Binding an exposed strand and a hydrophobic helix end on a zinicin-like metallopeptidase

The site on this target, a zinicin-like metallopeptidase from Bacillota, posed a problem of mixed chemistry. A strand offered backbone groups for hydrogen bonding, a nearby helix end presented leucine, methionine and tyrosine side chains, and an adjoining loop carried polar and acidic groups. A minibinder of 63 residues had to accommodate all of these on one small surface. The structures and outcomes described here reflect how a structure prediction model saw the interface, and none was measured in a laboratory.

Target sequence: MVSLERIDEVNELLDEICEELPSYAFEHLNGGITLSEEVKYHPESHNEDLLILGQYERSILGLSITIFYGSVYLMYGYLDREDLKDKLRHVLFHEFTHHLEFLARNYDLEIEDEEFMEDYRKRWKDYED

Starting binder sequence: SGGEIDAYEHFIDVFNKDPEEGLQILIFWVRETKSPAFKELLEELLKEFPEYIEYFKDELKFL

Modelled complex:
């Protein structure tokens, strides 16, 4: 377990970074962004050298982003505030990119399905007339 | 899915650009995690670059 000395600072930095994003980036993100105290290791990690800094989760409970403070502190805890903010921005934007890609995929599939069904209904309507 | 990072490669990348910064990060990591593997790496680097033992003597005494 790592020191929590910078956890309030990381919370502040995450809030500042979120203010940089347009409001549509948060659409359907009902689980929000959570800061976990955990050091999170990848399940395939050898000698604790592969860390997870952030995670985008899609579940029956919703869509959420988790930032793992312990992992961030181990990798970047030596940095001053502004350099740490730059690293956190990269981590958080990575997870938001997953979210936006998921939203775009869902909308694209819904649009394609609705267009297919409209074309199908239109063909059947012509025959019925 | 998540943002993954390889701590070993990160340390090596920083060390290659700036050995003093790389060792500072590695000492910080060993202090916080008490990892035997990274402690071994630190010891190997200090053996190869012994001039840093005196440079980091205050930091190293906490290990």
């Amino acid at each position: 377990m790592v020191s929590l000395e910078r956890i309030d600072e990381v919370n502040e930095l995450l809030d500042e970074i979120c203010e940089e994003l347009p409001s549509y980036a948060f659409e359907h993100l009902n689980g929000g962004i959570t800061l976990s105290e955990e050091v999170k290791y990848h399940p395939e990690s050898h000698n604790e050298d592969l860390l997870i800094l952030g995670q985008y989760e899609r579940s029956i409970l919703g869509l959420s982003i988790t930032i793992f403070y312990g992992s961030v502190y181990l990798m970047y805890g030596y940095l001053d505030r502004e350099d740490l903010k730059d690293k956190l921005r990269h981590v958080l934007f990575h997870e938001f990119t997953h979210h936006l890609e998921f939203l775009a995929r869902n909308y694209d599939l819904e649009i394609e399905d609705e267009e297919f069904m409209e074309d199908y209904r239109k063909r059947w309507k012509d025959y019925e007339d | 899915s998540g943002g993954e990072i390889d701590a070993y490669e990160h340390f090596i990348d920083v060390f290659n650009k700036d050995p003093e910064e790389g060792l500072q990060i590695l000492i910080f990591w060993v202090r916080e995690t008490k990892s035997p593997a990274f402690k071994e790496l630190l010891e190997e680097l200090l053996k190869e670059f012994p001039e840093y033992i005196e440079y980091f003597k205050d930091e190293l005494k906490f290990l």

The starting design served as the current lead, and the first candidate made from it carried I5W. Binder Ile5 lay on a short strand, paired its backbone with target Leu51, and rested against target Leu51, Leu53 and Met75. The edit was predicted to be damaging. The model could not place the binder reliably, perhaps because an indole was too large for the space that isoleucine had filled.

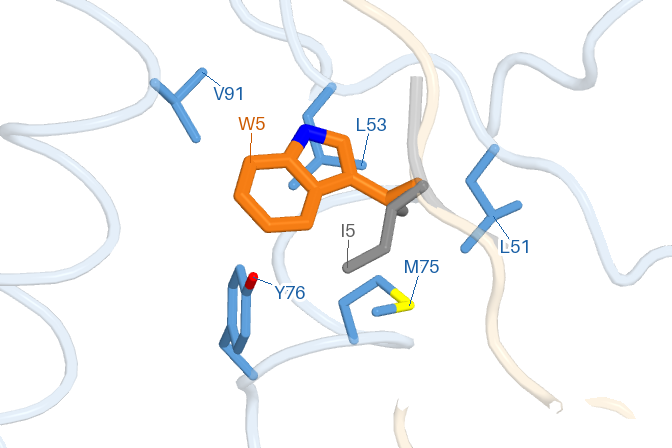
I5W is shown with the old side chain in gray, the new one in orange, and target residues, including Leu51, Leu53 and Met75, in blue. The close-ups each come from a single predicted structure, whose polar contacts are dashed; only those that persist from model to model count as bonds in the text.

G3Y added a side chain to binder Gly3, a loop residue whose backbone hydrogen-bonded to target Leu53, Gly54 and Glu95. Predicted binding was essentially unchanged. The tyrosine kept those bonds and touched target Leu53, Gly54, Val91 and His94, so there appeared to be room for a ring but little benefit from it.

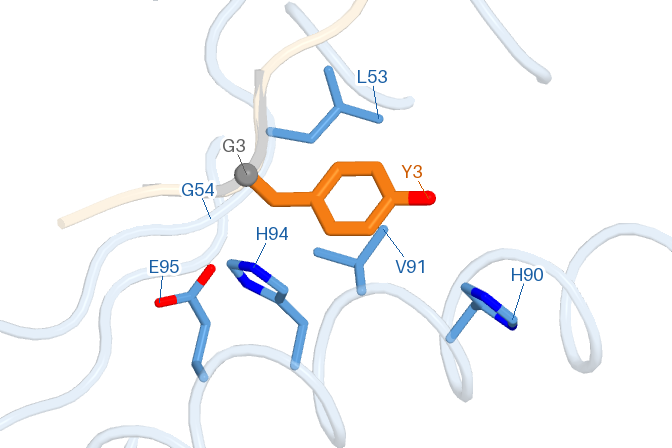
G3Y is shown among target Leu53, Gly54, Val91, His94 and Glu95.

E4I + H10I replaced binder Glu4, on the strand beside target His42, and binder His10, on the first helix against target Met75. This candidate ranked worse. Its position on the target was uncertain, and the loss could not be assigned to either edit.

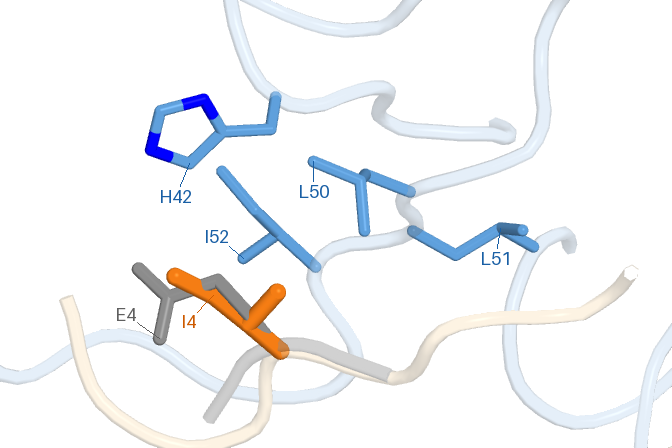
E4I is shown with target His42, Leu50, Leu51 and Ile52.

In A7I + E32V, binder Ala7 of the first helix had shared a backbone hydrogen bond with target Asp49 and touched both it and target Met75. Binder Glu32, on the second helix, had bonded to the backbone of target Ser3 and leaned on target Tyr73. The pair was predicted to be tolerated. Binder Ile7 additionally reached target Leu51, while Val32 kept only the tyrosine contact, and binder Trp29 and Thr33 parted from target Leu74. Gains and losses may have cancelled.

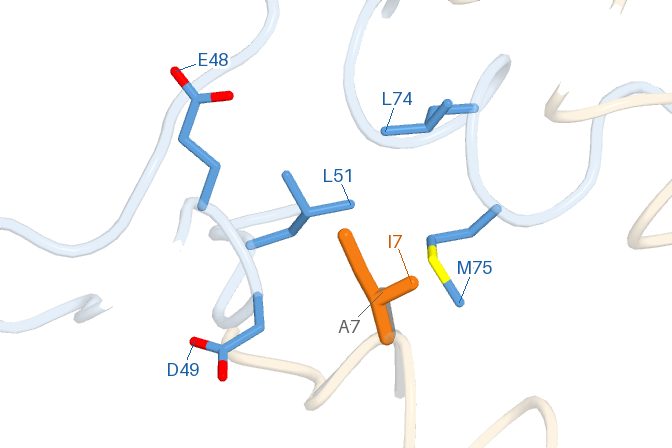
A7I is shown near target Asp49, Leu51 and Met75.

H10A removed the binder imidazole that lay against target Met75. By the model, this candidate was less likely to bind. No dependable arrangement of the complex emerged, which suggested that histidine supplied packing or polar character that a methyl group could not replace.

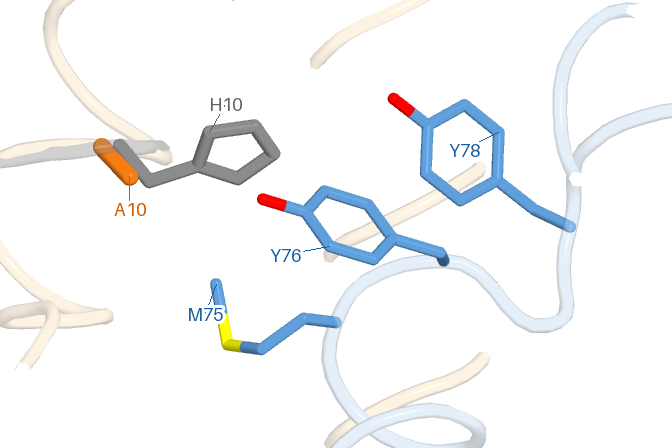
H10A, laid onto the earlier design's pose, is shown with target Met75, Tyr76 and Tyr78.

G3M altered the binder glycine whose backbone bonded to target Leu53, Gly54 and Glu95. The candidate ranked about level with the current lead. Methionine preserved the bonds and extended to target His90, Val91 and His94. As with tyrosine, the position seemed to contribute mainly through its backbone.

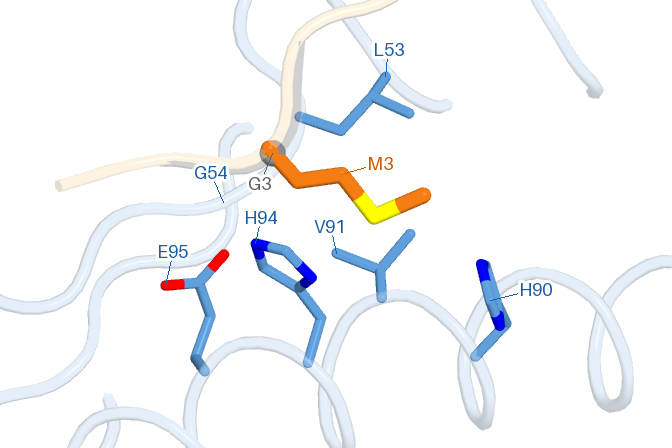
G3M is shown beside target His90, Val91, His94 and Glu95.

A7N + H10W changed binder Ala7, which met target Asp49 and Met75, together with binder His10, which met the same methionine. The combination was predicted to impair binding, and the model gave no trustworthy placement. A polar amide near nonpolar surface or a bulky indole could have been responsible, although every candidate that replaced binder His10 had fared worse.

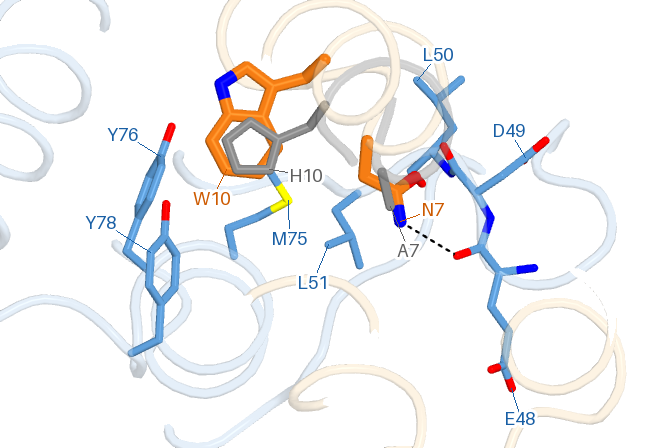
A7N + H10W is shown with target Asp49, Leu51, Met75 and Tyr78.

W29F + S35N involved binder Trp29, which projected from the second helix onto target Leu51, Leu74 and Met75, and binder Ser35, a loop residue without a consistent target contact. Predicted binding was greatly improved, and this candidate became the current lead. Binder Phe29 touched the same residues as the tryptophan had, while Asn35 gained a hydrogen bond to the backbone of target Asn47. The smaller ring may have seated more comfortably, and the amide may have secured the loop, but neither edit was tested alone.

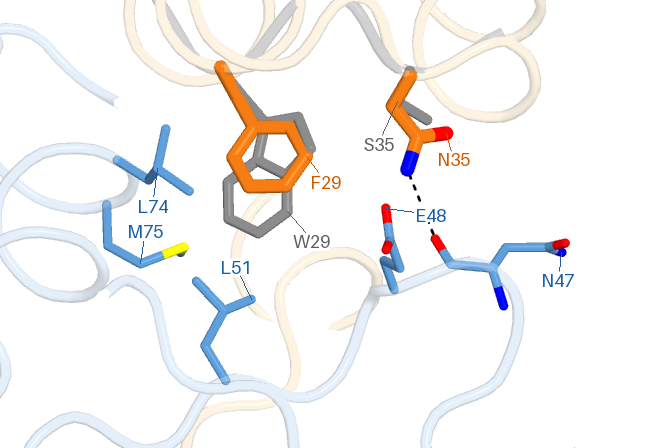
W29F + S35N, with the old binder laid onto the new pose, is shown with target Asn47, Leu51, Leu74 and Met75.

F62Q fell in the fourth helix, where binder Phe62 had no regular contact with the target. It ranked worse than the current lead. The glutamine also stayed clear of the target, yet binder Ala7 lost its packing against target Asp49, and binder Gln24 and Phe28 lost theirs against target Tyr78. The effect was presumably indirect, with the phenylalanine helping to hold the binder's own helices in place.

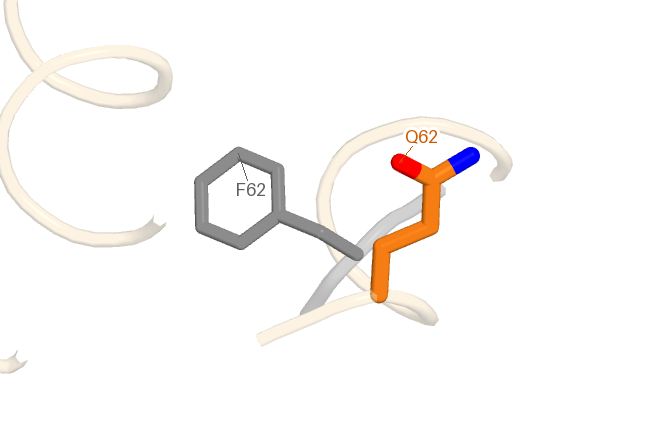
F62Q is shown with no target residue close enough to be drawn.

F29I + F38W exchanged binder Phe29, seated on target Leu51, Leu74 and Met75, and binder Phe38, which met target Asp49 from the third helix. These edits were predicted to be severely damaging. Ile29 only grazed target Leu74, Trp38 made scant contact with target Asn47, Glu48 and Asp49, and binder Asn35 traded its bond to target Asn47 for one to Glu48. Isoleucine may have lacked the reach of a ring, or the indole may have displaced the neighbouring loop.

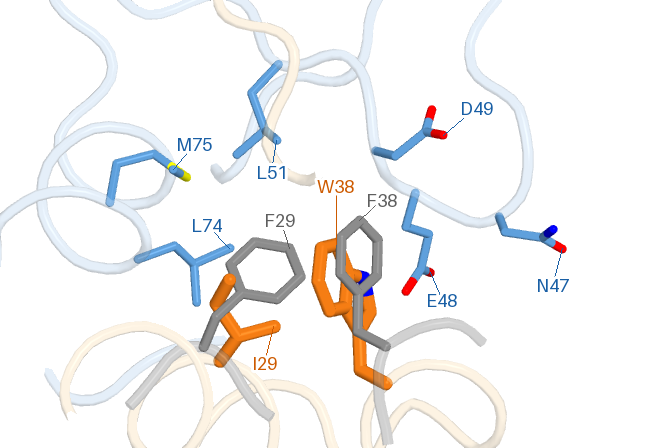
F29I + F38W is shown with target Asn47, Asp49, Leu51, Leu74 and Met75.

I5H + Q24M replaced binder Ile5, nestled among target Leu51, Leu53 and Met75, and binder Gln24, on the second helix against target Tyr78. Predicted binding was sharply reduced. His5 kept the backbone pairing but packed only against target Leu53, and Met24 hardly reached the tyrosine. Binder Ala7 and Phe29 also separated from target Met75, and binder Glu21 lost its hydrogen bond to target Tyr78. A polar ring probably suited this hydrophobic cluster poorly, though Q24M could have contributed.

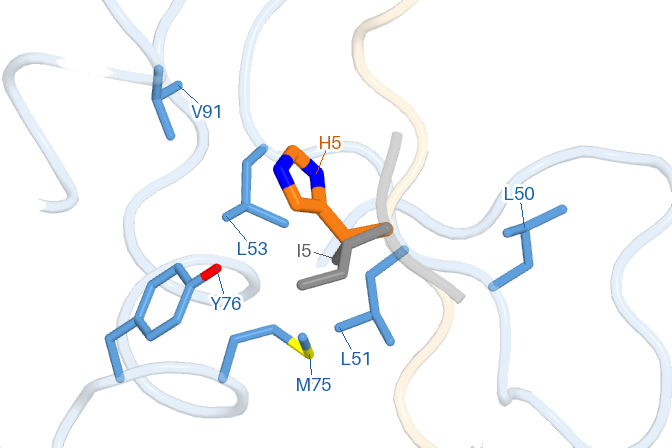
I5H is shown among target Leu51, Leu53 and Met75.

E21W substituted binder Glu21, the second-helix residue hydrogen-bonded to target Tyr78. The model judged this candidate much less likely to bind. The tryptophan nevertheless spread over target Tyr73, Gly77 and Tyr78 and bonded to the backbone of target Leu74. Other contacts shifted as well: binder Ile5 gained target Tyr76 but lost its packing with target Leu51, and binder Gln24 left the tyrosine it had touched. Accommodating the indole may have cost both the original hydrogen bond and the fit elsewhere.

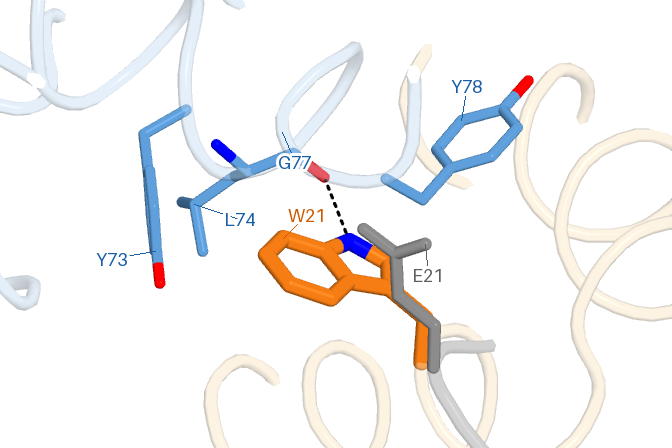
E21W, with the old binder laid onto the new pose, is shown with target Tyr73, Leu74, Gly77 and Tyr78.

E32F put an aromatic ring in place of binder Glu32, which in the current lead lay along target Tyr73 and Leu74. The edit was predicted to be neutral. Phenylalanine touched target Val2 and Tyr73 instead, apparently an even exchange at the edge of the interface.

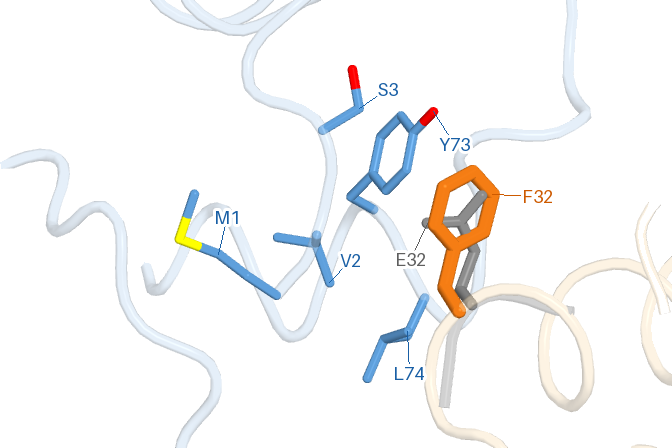
E32F is shown near target Val2, Tyr73 and Leu74.

F28L + N35Q changed binder Phe28, which covered target Tyr73, Leu74, Gly77 and Tyr78 from the second helix, and binder Asn35, bonded to the backbone of target Asn47. Modelled binding was reduced. Leucine reached only target Tyr73 and Leu74, the longer amide bonded to target Glu48 instead, and the hydrogen bond between binder Glu21 and target Tyr78 disappeared. Either the narrower coverage or the redirected amide could have accounted for the result.

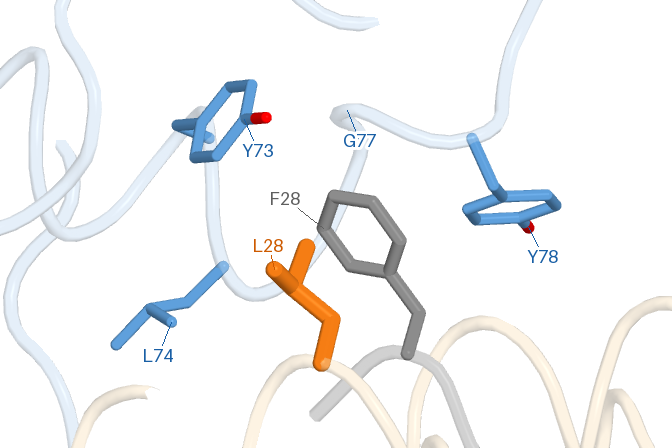
F28L is shown with target Tyr73, Leu74, Gly77 and Tyr78.

I25A shortened binder Ile25, which faced target Tyr78 from the second helix. The edit was predicted to be strongly advantageous and was carried forward into the current lead. Alanine still touched the tyrosine, so the contacts alone did not explain the gain. The smaller residue may have relieved crowding at the ring, and alanine generally favors a helix more than branched isoleucine does.

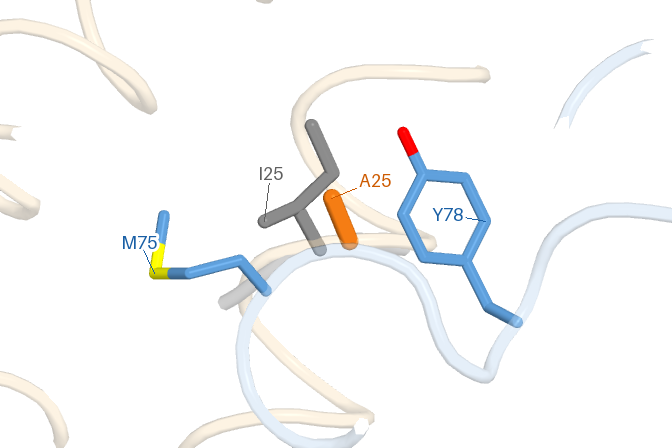
I25A is shown beside target Met75 and Tyr78.

E32R reversed the charge of binder Glu32, still resting on target Tyr73 and Leu74. Predicted binding stayed about the same. Arginine lay against target Tyr73 and hydrogen-bonded to it, and the lack of effect suggested that the sign of the charge mattered little here.

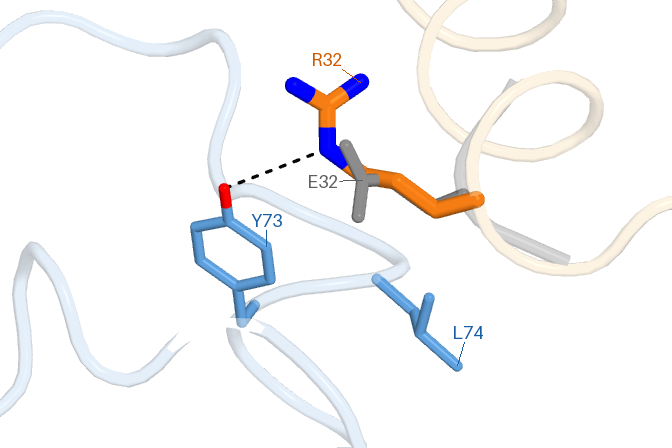
E32R is shown with target Tyr73 and Leu74.

E32V, this time alone, replaced the same binder glutamate beside target Tyr73 and Leu74. It was predicted to be tolerated. Valine retained both contacts, consistent with a position that needed no particular polar group.

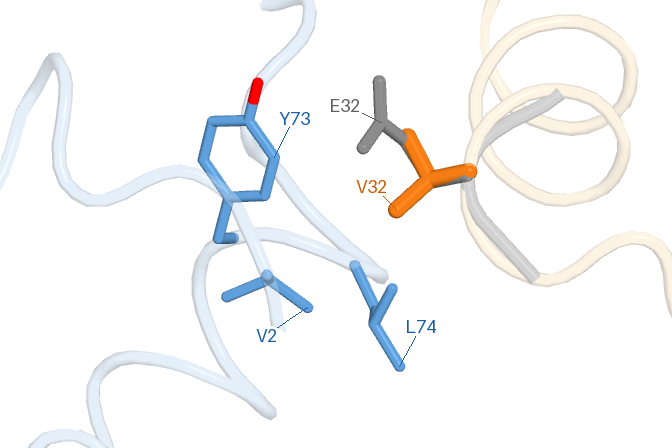
E32V is shown near target Val2, Tyr73 and Leu74.

N35W placed an indole at binder Asn35, whose amide bonded to the backbone of target Asn47. The candidate ranked far worse. Tryptophan leaned on target Asn47 and Glu48 without forming that bond, and binder Phe28, Phe29 and Ala37 lost contact with target Leu74, Leu51 and Asn47, respectively. Its bulk probably disturbed the neighbouring packing as well as removing a polar anchor.

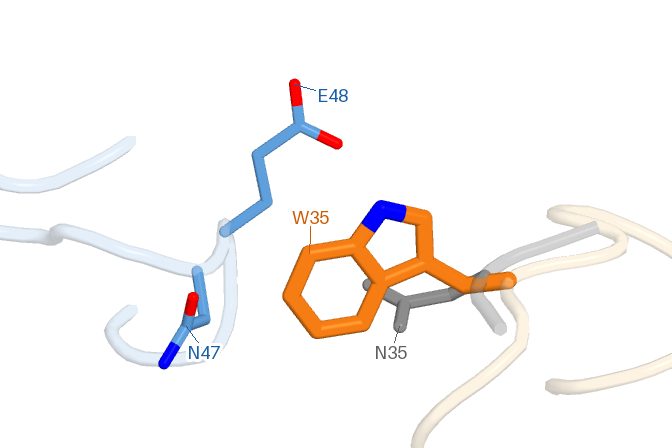
N35W is shown with target Asn47 and Glu48.

The best design overall carried W29F + S35N + I25A. It ranked far better than the starting binder, and its interface was predicted with confidence.

Final binder sequence: SGGEIDAYEHFIDVFNKDPEEGLQALIFFVRETKNPAFKELLEELLKEFPEYIEYFKDELKFL

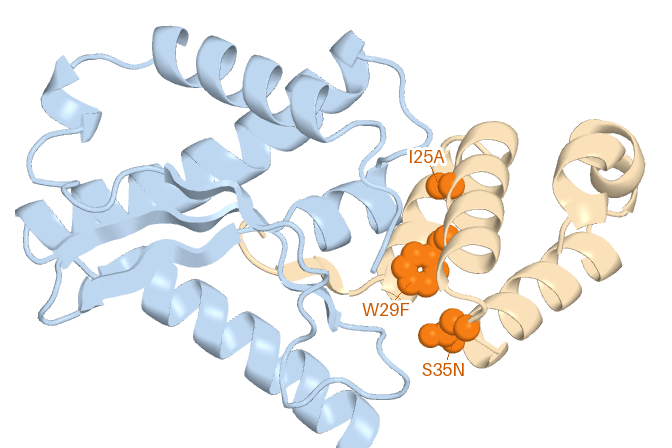
The whole final complex is shown with the target in pale blue, the binder in pale orange, and the side chains that differ from the start as orange spheres.

Taken together, the predictions favored a binder whose backbone at positions 3, 5 and 7 hydrogen-bonded along the target from Asp49 to Gly54, with closely fitted side chains around it. On the binder, these were an aliphatic Ile5 among target Leu51, Leu53 and Met75, His10 against that methionine, and phenylalanines at 28 and 29 over the target's helix end. Near target Tyr78, the model preferred a small alanine at binder position 25 and a hydrogen-bonding glutamate at 21. At the target's polar loop, it preferred a short amide at binder position 35, able to bond to the backbone of target Asn47. Support for binder Gln24, Phe28, Phe29 and Phe38 came only from paired edits and was less certain.

Binder positions 3 and 32 accepted varied side chains without predicted gain. The predictions argued against tryptophan at binder positions 5, 21 and 35, even where it made new contacts, against removing binder His10, and against a polar replacement for binder Phe62, which seemed to support the interface without touching the target.